The target is Enterocin A Immunity, from Coprobacillaceae: MNKLQIEHLISKIYKILPLKESDNASLYEYLDSLVIQLEGARKTCTDFTTNNLYSRKYIEIINTVNYLKDNTFTTKQCKREVFKCISLLNSIMNELKDD

The starting design is a 90-residue minibinder: MSEQEVAEIDDEVHQELWKVVEEAWDEIEKKPDEEYDRIIFALFEASQKILKEAYDEVRKAKSPEEGYEILRRYRENLKKVLKQLIKELS

Computed backbone of the complex, before any changes:
């Protein structure tokens, strides 16, 4: 996974915030799609299958989005979980080598 | 230290720092929405600085024991920052 892909994921995670404030059906549809996208990226990335330096952090992001998808939550909880995911993605981006 | 050892300790730094947030969650969640927003945004910004600084130190550590001492220091640092942010922004 490269820095551009991580930045793209960060943008997608941030979008949860405005969706929480708008249409609930759209929110859960988006969360379901986002889990599929996160799992798909994980399965196609060899970095995660060979003693990957950041695989636990990425799995925690997936688990967090799955939790949001499968539960009800407040706006305050939403903000906390989104910031947690962004923090993990920023950490993964720091561990990537600059080529 | 190897890249794998650095990554493992850095992952523990992340987990411990978020435990600090979780420990204070009940207090923070009870704040009025405006105060909550100020606190949570400031905490996010501060935690990003703390996590980056901790990572930079951990990857330079000469042993896992040194790495775990770094983790303990930054956990205490985050606790102090959080208490100060709650006080200032409430």
């Amino acid at each position: 996974m490269n820095k551009l892909q991580i930045e793209h994921l960060i943008s997608k995670i941030y979008k949860i915030l405005p969706l929480k404030e708008s249409d609930n059906a759209s929110l859960y549809e988006y969360l379901d799609s986002l889990v599929i996208q996160l799992e798909g990226a994980r399965k196609t990335c060899t970095d995660f299958t060979t003693n990957n330096l950041y695989s636990r952090k990425y799995i925690e992001i997936i688990n967090t989005v799955n939790y949001l998808k499968d539960n009800t939550f407040t706006t305050k909880q939403c903000k906390r979980e989104v910031f947690k995911c962004i923090s993990l993605l920023n950490s993964i981006m720091n561990e990537l080598k600059d080529d | 230290m190897s890249e794998q050892e650095v990554a493992e300790i850095d992952d523990e730094v992340h987990q411990e720092l978020w435990k600090v947030v979780e420990e204070a969650w009940d207090e923070i969640e009870k704040k009025p929405d405006e105060e909550y927003d100020r606190i949570i945004f400031a905490l996010f910004e501060a935690s990003q600085k703390i996590l980056k600084e901790a990572y930079d130190e951990v990857r330079k550590a000469k042993s896992p024991e040194e790495g775990y001492e770094i983790l303990r220091r930054y956990r205490e640092n985050l606790k102090k920052v959080l208490k100060q942010l709650i006080k200032e922004l409430s």

The binder's first two helices lie against a largely helical face of the target. This site combines basic residues (Arg56, Lys57, Lys76, Lys79, Arg80), hydrophobic ones (Phe83, Ile86, Leu88), Ser87 and Ser91, and the acidic Glu95. All structures and binding effects described here are computed, and none has been measured. Each mutant is built on the current lead, initially the starting design, and its mutations are kept only if it becomes the lead.

Q4M replaces a helix 1 glutamine that grazes target Asn51, Asn52 and Leu53. Affinity is expected to stay about the same. Met4 packs against Leu53, but this peripheral contact apparently adds little.

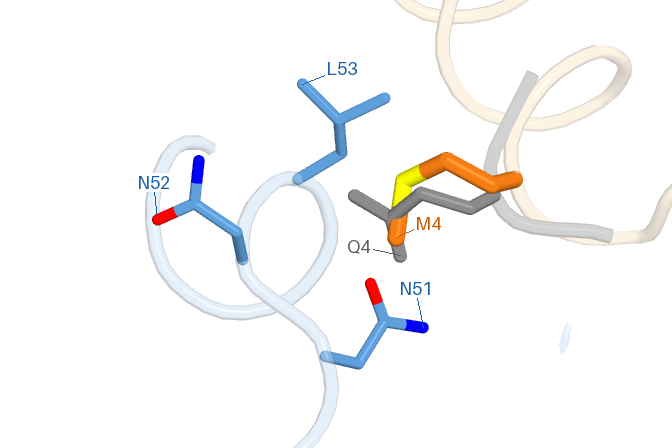
Q4M near target Asn51, Asn52 and Leu53, with the old side chain gray, the new one orange and target residues blue. The close-ups each come from a single predicted structure, whose polar contacts are dashed; the description keeps to bonds found in a majority of the models.

Q4E puts an acid in place of the same glutamine. Again, no real change in affinity is expected. Glu4 only brushes target Asn51, and salt bridges from binder Glu3 and Asp11 disappear without evident cost.

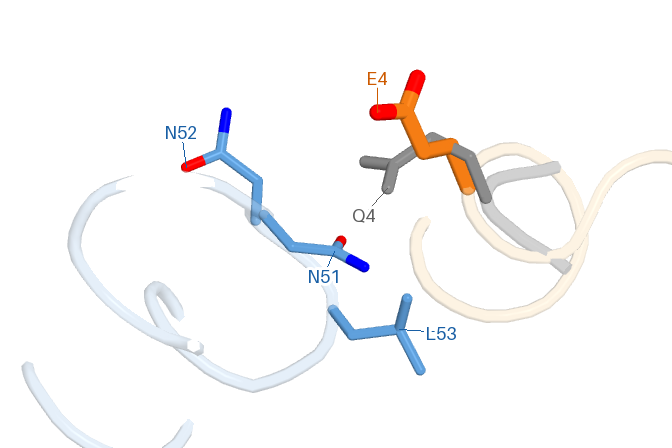
Q4E near target Asn51, Asn52 and Leu53.

H14M removes a helix 1 histidine that hydrogen-bonds to target Ser91 and lies against Lys57, Ser87 and Leu88. It is expected to reduce affinity sharply. No reliable complex emerges, which suggests that this partly polar spot needs the ring's fit and hydrogen bond.

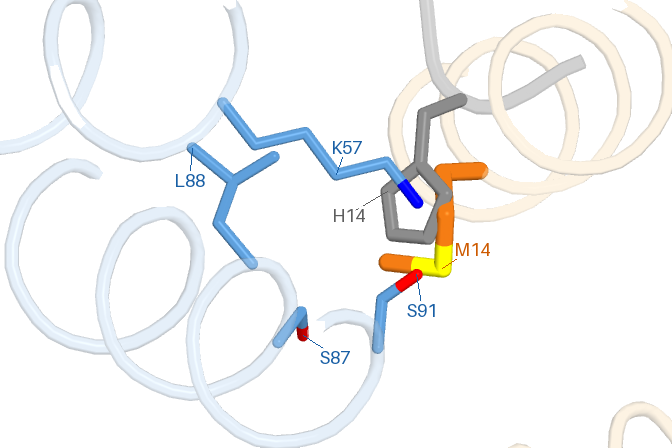
H14M near target Lys57, Ser87, Leu88 and Ser91.

E29R reverses the charge at the end of helix 1, where Glu29 makes a backbone hydrogen bond to target Lys76. A large reduction in affinity is expected, and the binder cannot be placed with confidence. Repulsion from target Lys76 and Arg80 is a plausible cause.

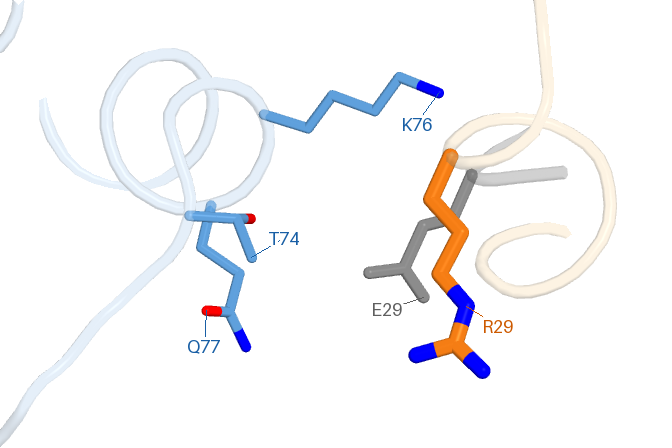
E29R, overlaid on the lead's pose, near target Thr74, Lys76 and Gln77.

E29I+F41I changes the same glutamate along with Phe41, a helix 2 residue in light contact with target Phe83. The pair is expected to reduce affinity greatly, leaving the binding mode uncertain. Beta-branched isoleucine may suit either helical position poorly, but the two effects cannot be separated.

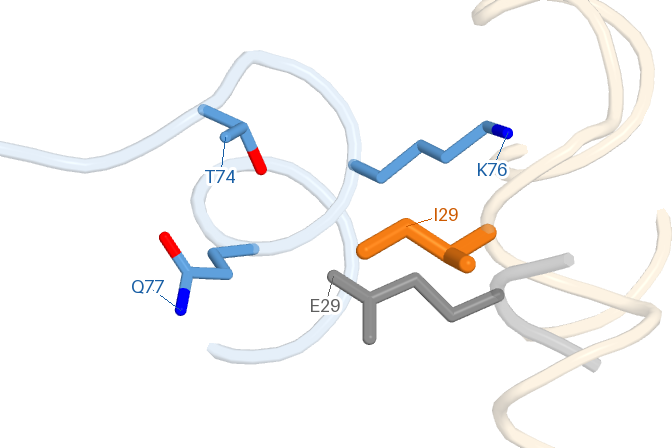
E29I, overlaid on the lead's pose, near target Thr74, Lys76 and Gln77.

Y36F+I40A alters two helix 2 residues. Tyr36 rests on target Lys76 and Lys79 and hydrogen-bonds to the Lys76 backbone, while Ile40 packs against target Phe83. The mutant is expected to enhance affinity and becomes the current lead. Phe36 retains the Lys76 packing, Ala40 scarcely reaches Phe83, and binder Trp25 shifts from Lys76 onto Lys79 and Phe83. The smaller alanine may make room for the tryptophan, although neither mutation is tested alone.

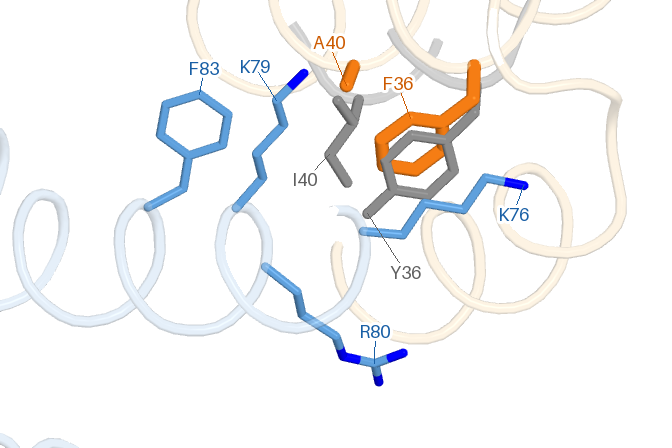
Y36F+I40A near target Lys76, Lys79, Arg80 and Phe83.

W18L+F36I replaces two aromatics: Trp18, which covers target Phe83, Lys84 and Ser87, and Phe36, which rests on target Lys76. Affinity is expected to fall steeply. Leu18 reaches only Lys84, Ile36 moves to Lys79, and binder His14 loses its hydrogen bond to Ser87. The smaller side chains probably cover this surface less well, with each one's share of the loss unknown.

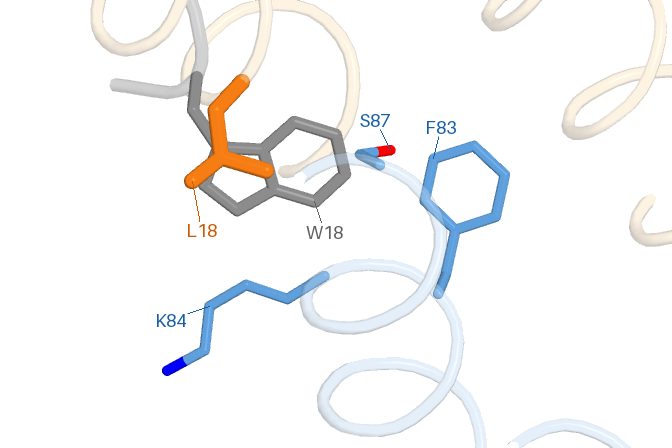
W18L near target Phe83, Lys84 and Ser87.

E29D shortens Glu29, which in the current lead forms a salt bridge with target Arg80 as well as its backbone bond to Lys76. The expected affinity is essentially unchanged. Asp29 preserves both interactions, so the shorter acid seems sufficient.

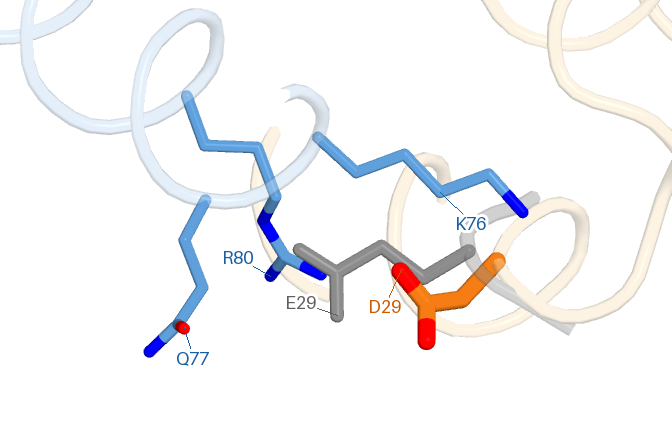
E29D near target Lys76, Gln77 and Arg80.

E29Y exchanges that salt-bridging glutamate for an aromatic residue. This is expected to leave affinity much as it is. Tyr29 keeps the backbone bond, lies against target Lys76 and Arg80, and hydrogen-bonds to Thr74, while binder Glu22 pairs with Arg80. A negative charge at position 29 thus appears dispensable.

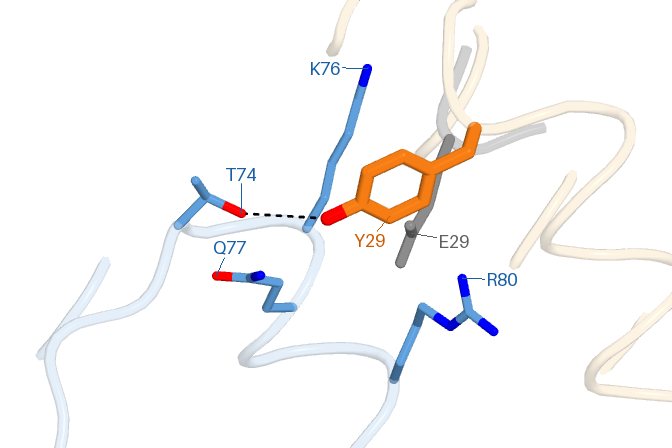
E29Y near target Thr74, Lys76, Gln77 and Arg80.

R59Y removes a helix 2 arginine that forms a salt bridge with target Asp98. Little effect on affinity is expected. Tyr59 only skims target Leu53, implying that the ion pair near the target's C-terminus contributes little.

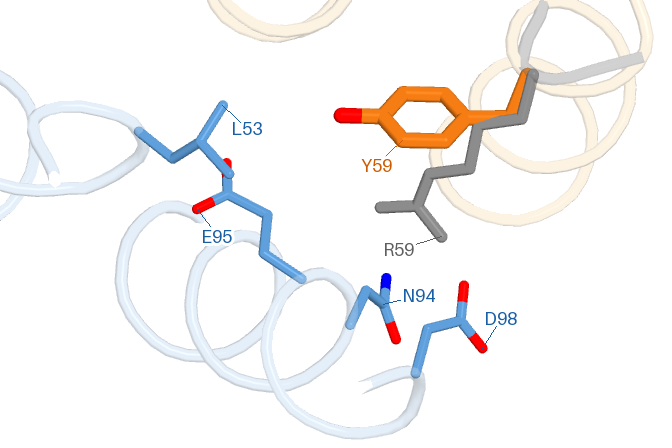
R59Y near target Leu53, Asn94, Glu95 and Asp98.

D33Y+K52R changes Asp33, which pairs with target Lys76, and Lys52, which lies against target Asn94. Together they are expected to be neutral for affinity. Tyr33 packs against target Thr75 and Lys76 and hydrogen-bonds to Lys79, perhaps offsetting the lost salt bridge. Arg52 hardly meets Asn94.

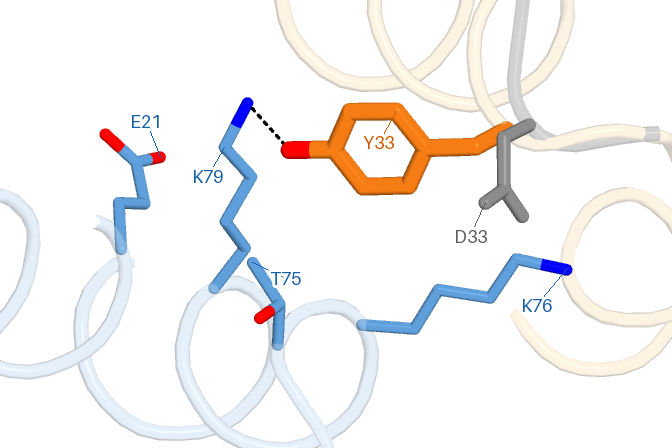
D33Y near target Glu21, Thr75, Lys76 and Lys79.

A7L+L51I involves Ala7, which contacts target Leu53, and Leu51, which grazes target Ser87. The expected affinity holds steady. Both new residues keep the same partners, so extra bulk beside Leu53 seems to offer little.

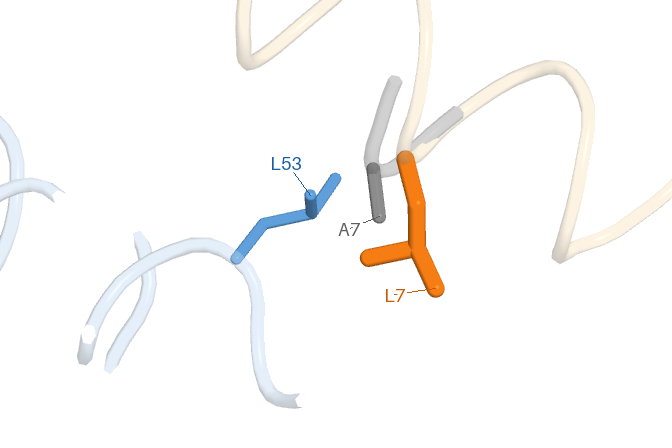
A7L near target Leu53.

E22L+A40F substitutes Glu22, in marginal contact with target Arg80 and Lys84, and Ala40, at the edge of target Phe83. This mutant is expected to reduce affinity. Leu22 packs against Arg80 and Phe40 against Phe83, but binder Trp25 loses Phe83 and binder Lys31 loses its backbone bond to target Lys76. Bulk at position 40 may displace the tryptophan, though removing an acid from this basic patch could also matter.

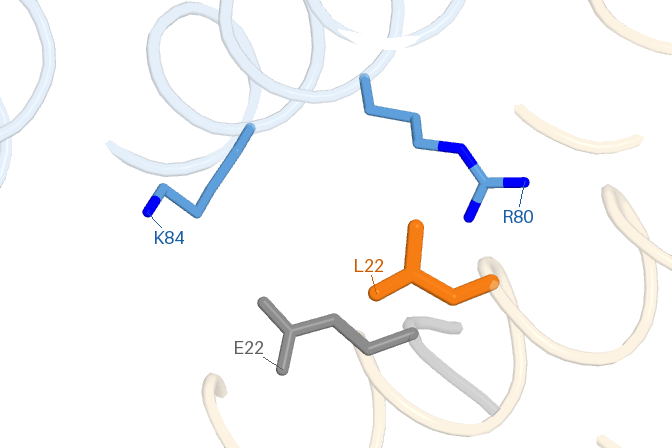
E22L near target Arg80 and Lys84.

H14Y+D26E changes His14, now hydrogen-bonded to target Ser87 and resting on Leu88, and Asp26, which pairs with target Arg80. A reduction in affinity is expected. Glu26 keeps the salt bridge. Tyr14 contacts target Lys57, Ser87, Leu88 and Ser91 without a hydrogen bond, and binder Trp18 comes off Phe83. Given the H14M result, loss of the histidine is the likelier cause.

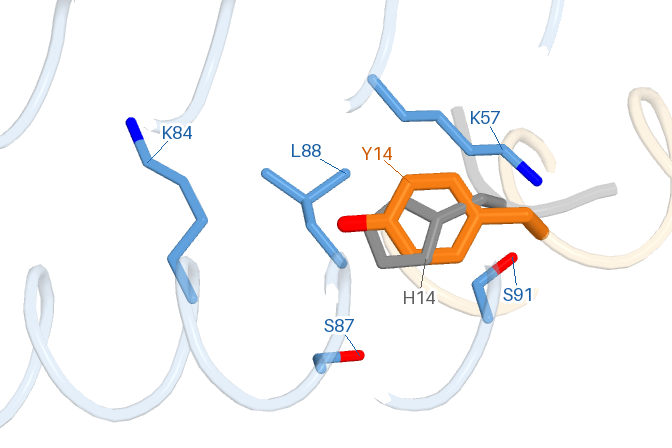
H14Y near target Lys57, Lys84, Ser87, Leu88 and Ser91.

D26T removes the charge with which Asp26 engages target Arg80. No appreciable shift in affinity is expected. Thr26 makes only slight contact with the arginine, which binder Glu29 may already satisfy.

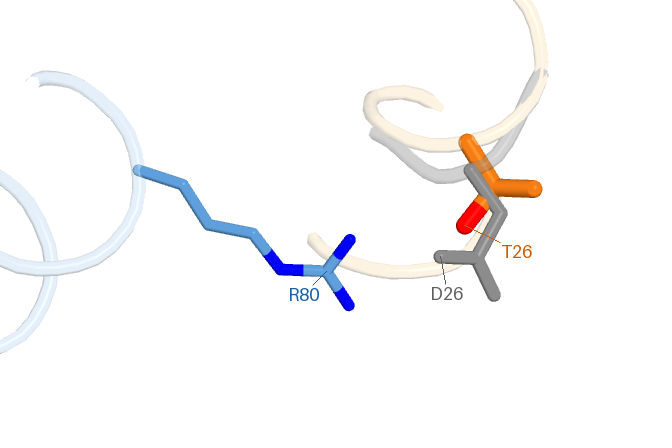
D26T near target Arg80.

D11E lengthens a helix 1 acid that pairs with target Arg56. Affinity is expected to remain comparable. Glu11 forms the same salt bridge, presumably because the flexible arginine accommodates either length.

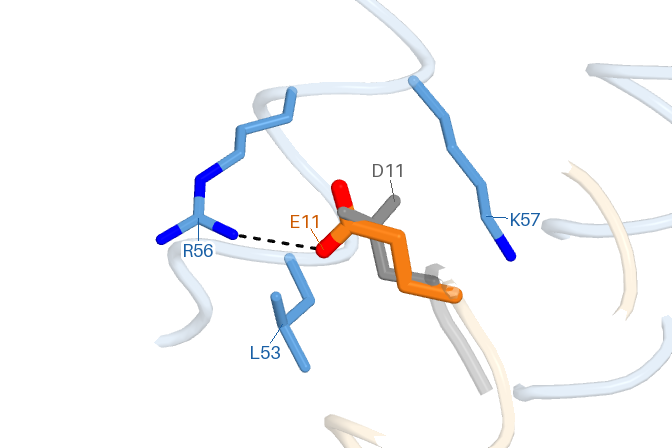
D11E near target Leu53, Arg56 and Lys57.

A40R+F41Q replaces two neighbors that each lightly touch target Phe83. The combination is expected to reduce affinity severely, and it yields no dependable model of the complex. Polar side chains probably suit this hydrophobic patch poorly, and Arg40 would add positive charge near target Lys79. Either mutation could be responsible.

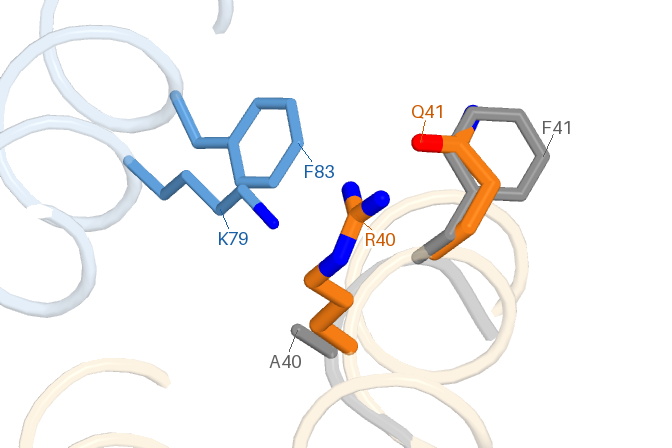
A40R+F41Q, overlaid on the lead's pose, near target Lys79 and Phe83.

D10L+F36Y changes Asp10, which sits against the like-charged target Glu95, and returns tyrosine to position 36, beside target Lys76. The expected affinity is similar to the lead's. Leu10 loses the Glu95 contact and just reaches target Asn94, while Tyr36 regains its hydrogen bond to the Lys76 backbone. The mutations may each be neutral, or their effects may cancel.

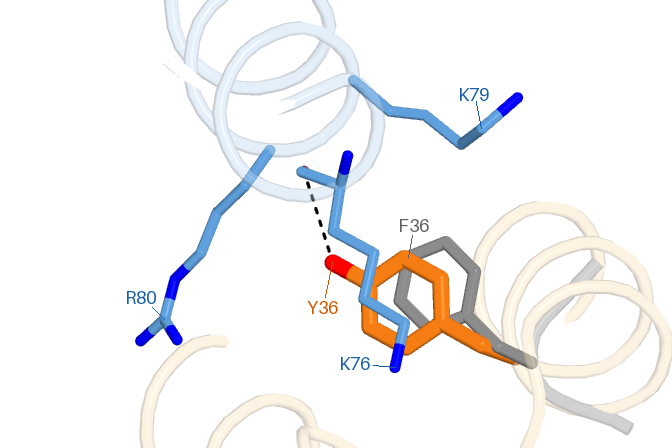
F36Y near target Lys76, Lys79 and Arg80.

D10N converts the same aspartate beside target Glu95 to its amide. It is expected to enhance affinity, and this mutant becomes the current lead. Asn10 only grazes target Asn94, while binder Glu3 regains a salt bridge with target Lys97 and binder Asp11 packs against target Leu53 and Lys57. Relief of charge repulsion is a likely reason. Leucine also removes the charge without a net gain, so asparagine's size and polarity may matter, or F36Y may have masked a benefit.

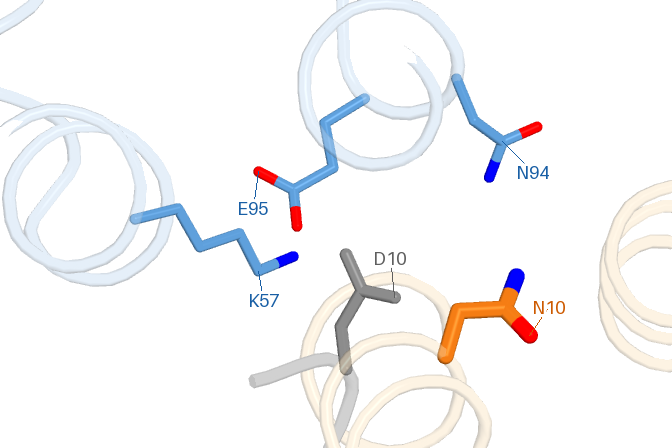
D10N near target Lys57, Asn94 and Glu95.

The best design overall carries D10N+Y36F+I40A. It has a confidently modelled interface and is expected to enhance affinity relative to the starting design: MSEQEVAEINDEVHQELWKVVEEAWDEIEKKPDEEFDRIAFALFEASQKILKEAYDEVRKAKSPEEGYEILRRYRENLKKVLKQLIKELS

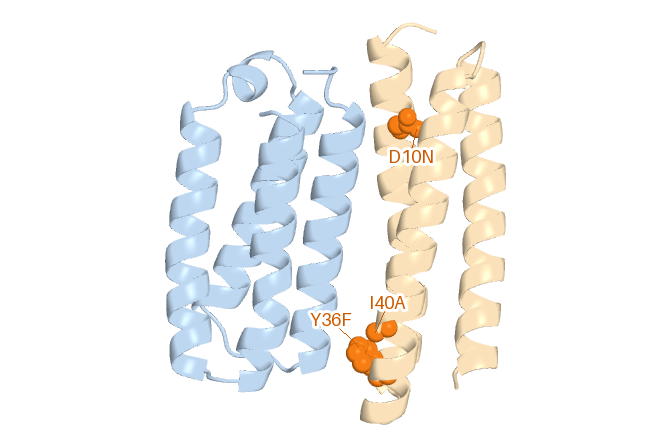
The final complex, with the target pale blue, the binder pale orange and side chains that differ from the start as orange spheres.

The predictions favor a binder that surrounds target Phe83 with aromatics, here Trp18, Trp25, Phe41 and Phe44, and keeps His14 hydrogen-bonded to a target serine beside Leu88. They also favor a small residue at binder position 40 together with an aromatic ring at 36, although that evidence comes from paired mutations. At position 10, neutral asparagine is preferred to an acid next to target Glu95.

Binder acids at 11, 26, 29, 33 and 37 complement the target's basic residues, but those at 26, 29 and 33 can each be replaced by a suitable neutral residue with little predicted cost. Positions 4, 7, 51, 52 and 59 tolerate the substitutions tried. The models disfavor arginine at 29 and methionine or tyrosine at 14 and, less certainly, aliphatic replacements for the rings at 18, 36 and 41, or bulky or polar residues at 40 and 41.